Designing a minibinder against a YbjN domain-containing protein

The target is a YbjN domain-containing protein from Rhodospirillales.

Target sequence: MTSFRAASVRDSSPLDVVEQIVSANEWRFDRPNDQEIAVQVPGRWTDYDFYCAWNEDEDAMHLMLGLDIRVPKERRNAVHELMALVNDRVWMGHFAIWQDESLLVYRHGLPLKGTAGPTLGQIEDLVETALSECDRFYPAFQQVIWGGSSSADALAAALIDTVGEA

Starting binder: NELLEKMKEAVEEWKEELIEEGFSEEQLEIFEKNMGNFLEFLEEALNGEESDLFKNMTDEQIIKGAKIYYEIIKRQLEAQ

The two are predicted to dock like this:
């Protein structure tokens, strides 16, 4: 009875939509299977490592941008404080640290269960927002790590820079 | 301390770049404060202090990271 309702209903990987956007932007990528794509995306300050994965069992996608920042032990408390302040100002995703690698990342999850899959517009919006937030706050994280700034000062400087960009 | 001297030379070159681009004395003072703090941090690490940030970086990686930090400071000065 329930066996007929347990199977996946998707004909193709939702990562096909991601690949369309990546290809349209001419970004270099590696897609080893239907569940993962890794992309190198140029950012304002550095190239970001864009990784997108589809969990078939949960039918959800995770978008993740690595900022190519390793958080050193001597700055860890200040970076965590800055992250809390920054995440309060980020609407859709969030910054996090992978504990075992101490890498700063931006993450956003997209549930797909019960849908036909992501639209191109949804993925474009998620990618554009992720890049914008990484570009916006990358300087704040680097001011704490390289410059030894307090989290409050680093945030304030990043917010002024954003306003000045009109 | 060859890296520290190369870094001080790079900072002086970046200061000259800001002068040529017309940055004010106030902006140059902020630049020197920020880069001075960084140079002190680097010097302490090179004098045998444990530094998680620098310990697995080559000299070229440290110089590259410092240049990105300089570009951030420069952009923030421009936004003021």
């Amino acid at each position: 009875m329930t066996s007929f309702r347990a199977a996946s209903v998707r004909d193709s990987s939702p990562l096909d939509v991601v690949e369309q956007i990546v290809s349209a932007n001419e970004w270099r990528f590696d897609r080893p299977n239907d569940q993962e794509i890794a992309v190198q995306v140029p950012g304002r300050w550095t190239d970001y490592d864009f990784y997108c994965a589809w969990n078939e069992d949960e039918d959800a996608m995770h978008l993740m941008l690595g900022l190519d920042i390793r958080v050193p032990k001597e700055r860890r408390n200040a970076v965590h404080e800055l992250m809390a302040l920054v995440n309060d100002r980020v609407w859709m995703g969030h910054f996090a640290i992978w504990q075992d690698e101490s890498l700063l990342v931006y993450r956003h999850g997209l549930p797909l269960k019960g849908t036909a899959g992501p639209t191109l517009g949804q993925i474009e919006d998620l990618v554009e927002t992720a890049l914008s937030e990484c570009d916006r706050f990358y300087p704040a994280f680097q001011q704490v790590i390289w410059g030894g700034s307090s989290s409050a000062d680093a945030l304030a400087a990043a917010l002024i820079d954003t306003v000045g960009e009109a | 301390n060859e890296l520290l001297e190369k870094m001080k030379e790079a900072v002086e070159e970046w200061k000259e770049e800001l002068i040529e681009e017309g940055f004010s004395e106030e902006q140059l003072e902020i630049f020197e404060k920020n880069m001075g703090n960084f140079l002190e941090f680097l010097e302490e690490a090179l004098n045998g202090e444990e530094s998680d940030l620098f310990k697995n970086m080559t000299d070229e990686q440290i110089i590259k990271g410092a240049k990105i930090y300089y570009e951030i400071i420069k952009r923030q000065l421009e936004a003021q």

Nothing here is measured in the lab: all structures and binding effects are computational predictions.

The first mutant combines the binder replacements L53M and Y69D and is predicted to be harmful. In the binder's loop, methionine keeps leucine's contacts with target P72, I145 and W146. On helix 3, aspartate hydrogen-bonds to target Q142 but gives up tyrosine's packing against Q143, W146 and G147, which seems the likelier cost.

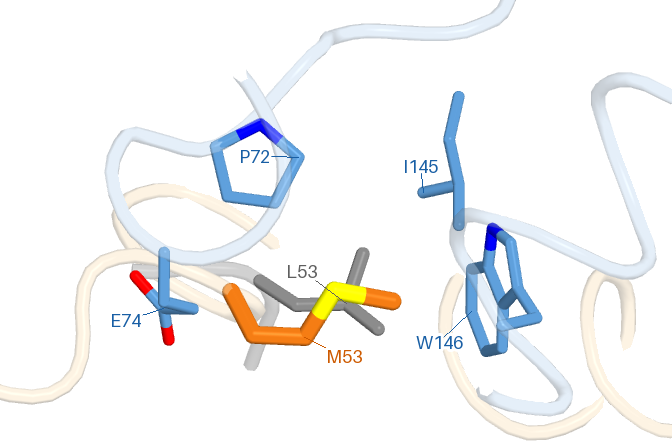
L53M beside target P72, E74, I145 and W146, with the old side chain gray, the new one orange and the target residues blue. Only one of the repeated predictions is pictured each time, with dashes for its possible hydrogen bonds; the discussion ignores those that don't recur across predictions.

F38I with I72L is expected to hurt badly. Binder position 38 still meets target W146, but leucine at 72 holds only target W45 and P139, where isoleucine also reaches Y138 and Q142. The whole binder shifts, suggesting that shape matters even when one hydrophobic residue replaces another.

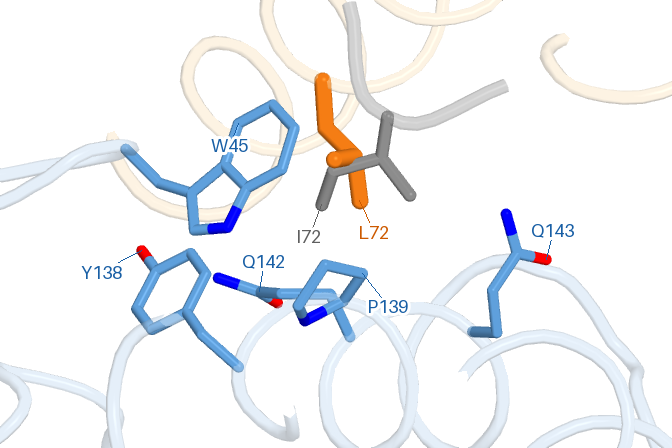
I72L among target W45, Y138, P139 and Q142.

Pairing D52S with I62V is computed to be strongly unfavorable. Serine removes a negative charge near target E74, and valine gains contact with target W146, both of which sound useful. However, the binder's loop loses packing on target P72 from position 52 and on I145 from position 53, plus the hydrogen bond from its S51 to target E74. A disturbed loop may outweigh the gains.

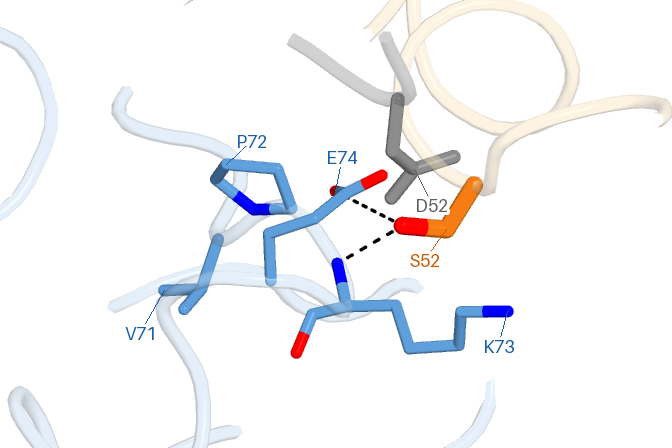
D52S near target P72, K73 and E74.

E32D and L53Y together are expected to help. Binder position 32 has no stable target contact either way. Tyrosine at 53 retains packing on target P72 and I145 and trades W146 for R70, hydrogen-bonding to its backbone. That extra reach is a plausible explanation, although the replacement is not tested alone. This mutant becomes the incumbent, the design on which further mutants are built.

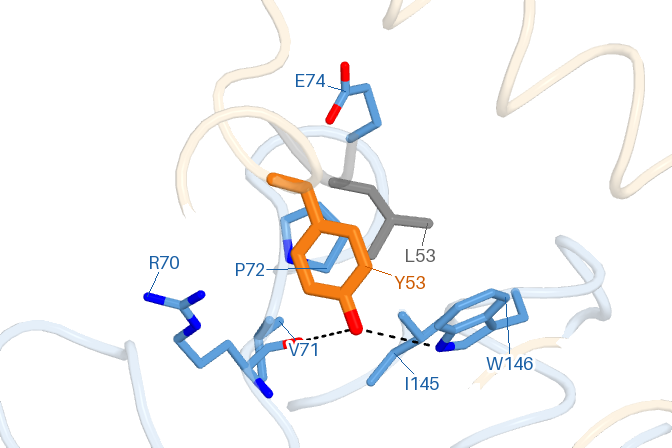
L53Y with target R70, P72, I145 and W146.

Adding F41Y and I62M is predicted to be harmless, with no clear benefit. On helix 2, phenylalanine at 41 lies against target P72 and R75, whereas tyrosine lies against target E74 and R75 and hydrogen-bonds to E74. Methionine reaches target W146. The new contacts bring no evident net gain, so the incumbent stays.

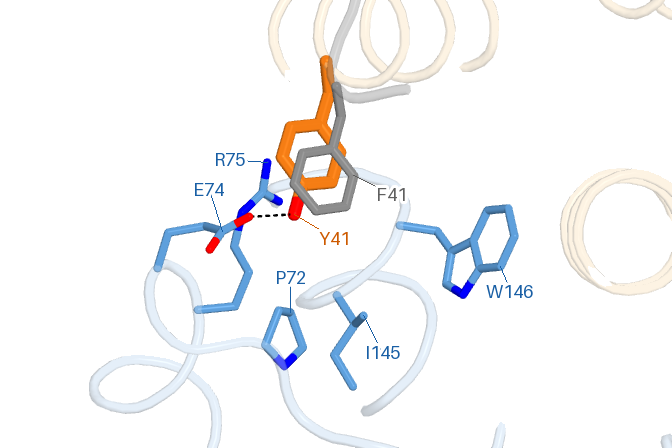
F41Y beside target P72, E74 and R75.

The mutant carrying F41K and N56G is computed to be unfavorable. Lysine exchanges the ring's packing for a salt bridge with target E74, while glycine removes a marginal contact with target R70. Binder S51 and Y53 also lose their hydrogen bonds to the target. A charge pair apparently cannot cover these losses.

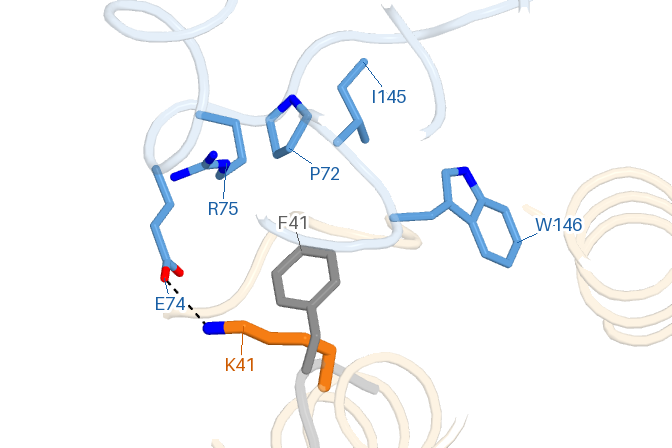
F41K beside target P72, E74 and R75.

S51Y plus R75N is expected to hurt. Tyrosine at 51 rests on target P72 and E74 but lacks serine's hydrogen bond to E74. At binder position 75, asparagine replaces a salt bridge to target D161 with hydrogen bonds to R44 and D161. Either exchange could be responsible, as could the lost bond between binder Y53 and target R70.

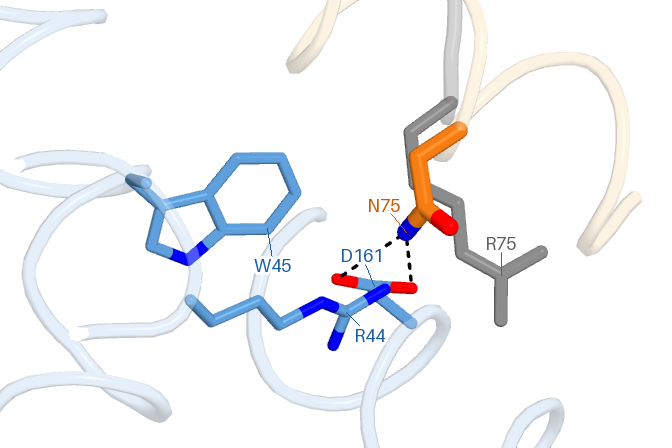
Binder R75N with target R44, W45 and D161.

Y53D with Y69F is predicted to be harmful. Phenylalanine preserves the packing at binder position 69 and adds target Q142. The short, charged aspartate still touches target R70 but loses the backbone hydrogen bond, along with P72 and I145. This points to the missing ring at 53.

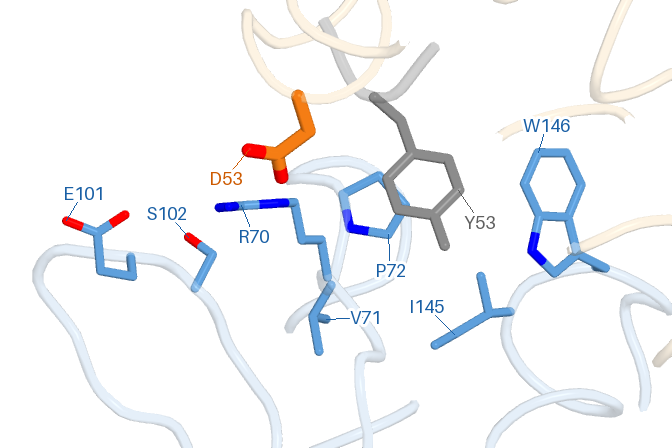
Y53D near target R70, P72, I145 and W146.

Combining F41L and I72V is computed to be highly unfavorable. Leucine leaves target P72 and R75 and only grazes W146. Valine, one carbon smaller than isoleucine, keeps target Y138 and P139 but loses W45 and Q142. Both side chains seem too small for their sites, though their effects cannot be separated.

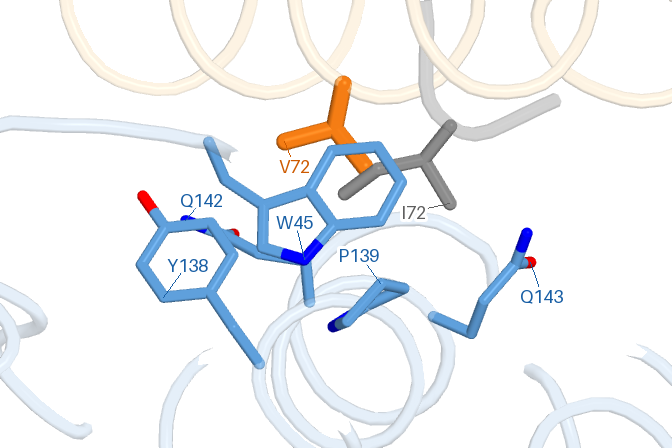
I72V among target W45, Y138, P139 and Q142.

E50L and Y69L are predicted to be helpful as a pair. Leucine at 50 packs against target E74, which glutamate hardly contacts and might repel. Leucine at 69 keeps tyrosine's three partners and adds target Q142. Helix 3 appears to fit more snugly, as binder G65 gains a backbone hydrogen bond to target Q142 and binder I72 reaches target Q143. Both replacements join the incumbent.

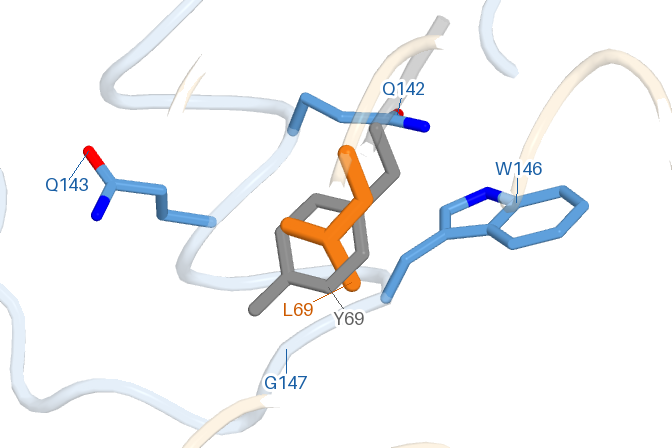
Y69L against target Q142, Q143, W146 and G147.

On this background, F41M with R75Y is expected to hurt. Methionine contacts target W146 instead of target R75, and binder S51 loses both its hydrogen bonds to target E74. Tyrosine at 75 stays against target W45 and swaps the D161 salt bridge for a hydrogen bond.

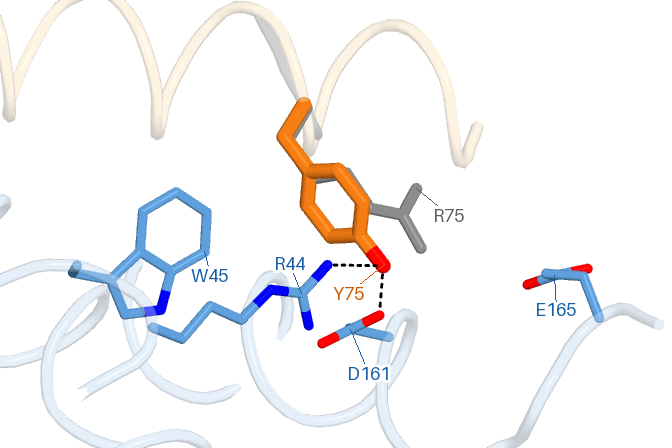
Binder R75Y with target R44, W45, D161 and E165.

When R75Y is paired with Q61E instead, the mutant is computed to be neutral, and the incumbent stands. Binder position 61 only brushes target W146 before and after, while tyrosine again hydrogen-bonds to target D161. The salt bridge thus looks dispensable, making F41M the likelier problem in the previous mutant.

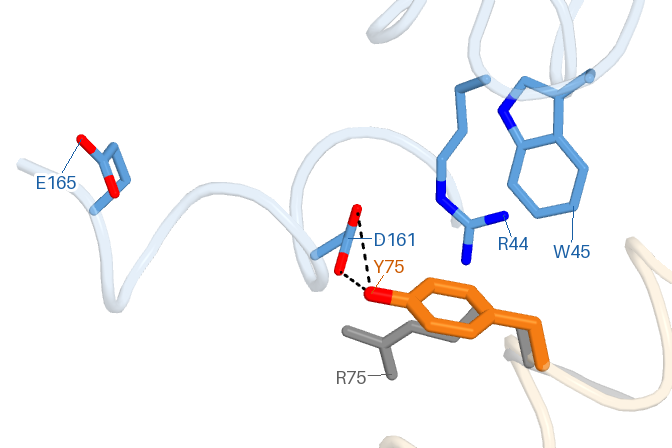
Binder R75Y near target R44, W45 and D161.

F41M together with A66E is predicted to be very harmful. Methionine makes only glancing contacts where phenylalanine sits against target R75. Glutamate loses alanine's faint contact with target W146, and binder G65 and L69 both let go of target Q142. Poorer seating of helix 3 may compound the loss of the ring.

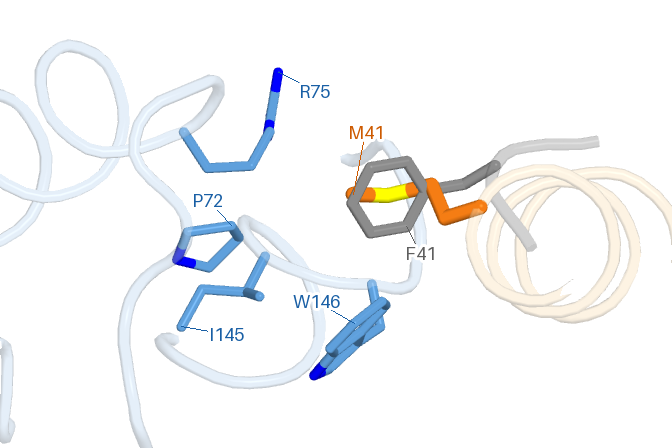
F41M beside target P72, R75, I145 and W146.

Y53D and I72A are expected to hurt severely. Aspartate finds a salt bridge with target R76 but abandons R70 and W146. Alanine retains only target Q143, losing W45, Y138, P139 and Q142. Again, a new charge pair seems a poor substitute for broad packing.

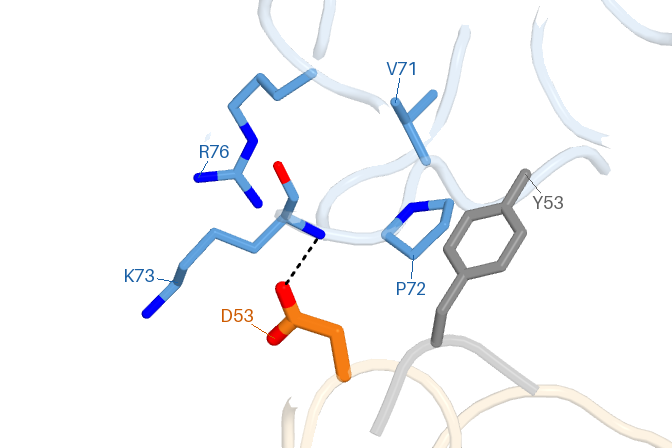
Y53D near target P72, K73 and R76, with the old binder laid onto the new pose.

The F41L and L50E mutant is computed to be strongly unfavorable. Leucine at 41 fails to hold target R75, and restoring glutamate at 50 removes the packing on target E74. Binder S51 and Y53 also lose hydrogen bonds to target E74 and R70, respectively, so the effect appears to spread along the loop.

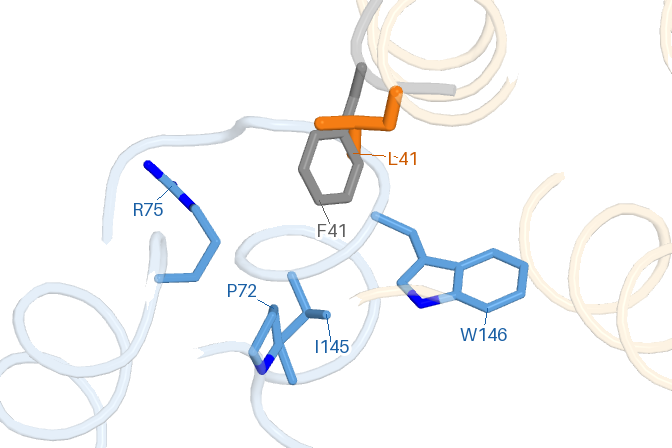
F41L beside target P72, R75, I145 and W146.

G65Y with R75K is predicted to be harmful. Tyrosine reaches target D68 and W146, but glycine's backbone bond to target Q142 disappears, perhaps because the bulk holds helix 3 away. Lysine keeps a positive charge near target R44 without arginine's compensating salt bridge to target D161.

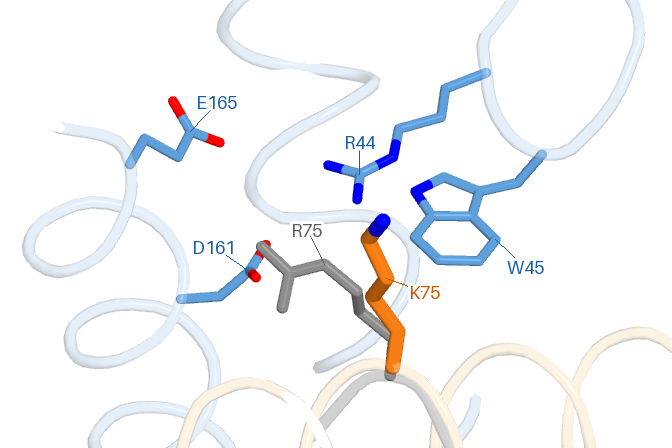
Binder R75K with target R44, W45, D161 and E165.

Making F41S and L69V is expected to hurt greatly. Both shrink side chains that pack in the incumbent, the first against target R75 and the second against target Q142, Q143, W146 and G147. The mutant cannot be placed reliably on the target, so there are no new contacts to interpret.

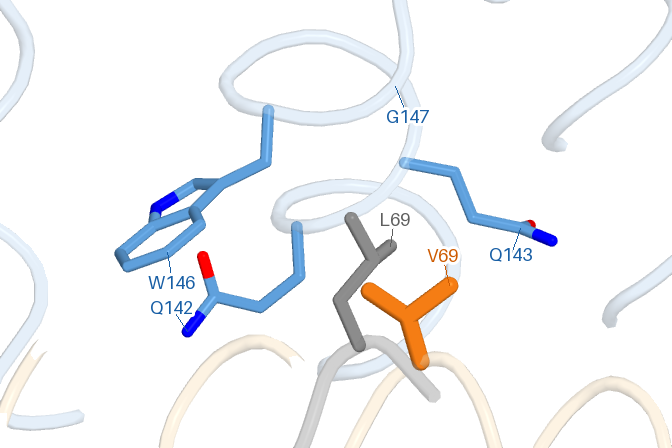
L69V with target Q142, Q143, W146 and G147.

F41Y combined with R75A is computed to be favorable. Tyrosine keeps the ring against target R75, adds packing on E74 and W146, and hydrogen-bonds to E74. Alanine still touches target W45, shedding both the D161 salt bridge and the like charge near target R44. F41Y makes no clear difference in its earlier pairing, so the gain may come from relieved repulsion, the changed background or both replacements together. Both are kept.

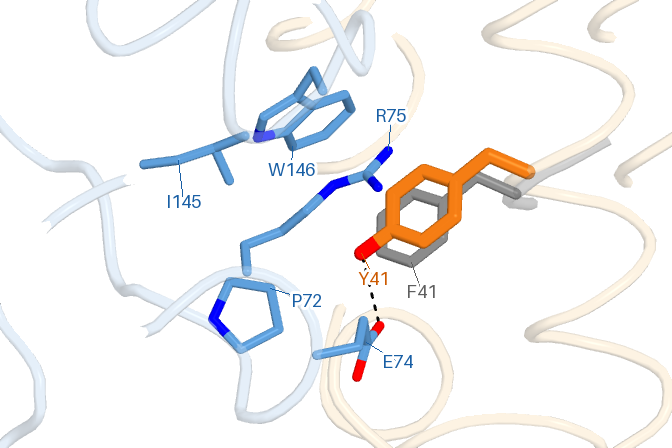
F41Y among target E74, R75 and W146.

This mutant is the best design overall, carrying E32D, F41Y, E50L, L53Y, Y69L and R75A. It is predicted to bind far better than the start, with a confidently modelled interface.

Final binder: NELLEKMKEAVEEWKEELIEEGFSEEQLEIFDKNMGNFLEYLEEALNGELSDYFKNMTDEQIIKGAKILYEIIKAQLEAQ

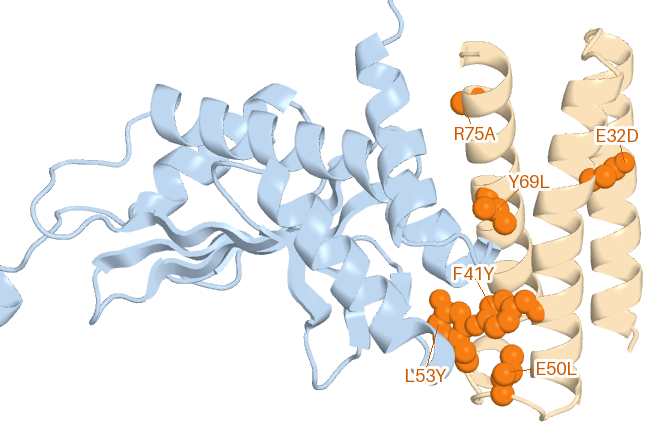
The final complex, with the target pale blue, the binder pale orange and the side chains that differ from the start as orange spheres.

The predictions favor a binder that surrounds target W146 with aromatic and hydrophobic side chains, here F38, Y41, Y53, F54, M57 and L69. They favor an aromatic ring at binder position 41 against target R75, and a tyrosine at 53 that spans target P72 and the R70 backbone. Next to target E74, they prefer leucine at binder position 50 and a hydrogen-bonding serine at 51.

On helix 3, the preferred pattern is glycine at 65, leucine at 69 and isoleucine at 72, all meeting target Q142, with the isoleucine also covering target W45, Y138 and P139. Binder position 75 can touch W45 without needing a charge. The predictions argue against removing the rings at 41 and 53, shrinking or reshaping 72, adding bulk at 65, and trading broad packing for a single polar contact. Because the replacements come in pairs, each of these single-position preferences remains an inference.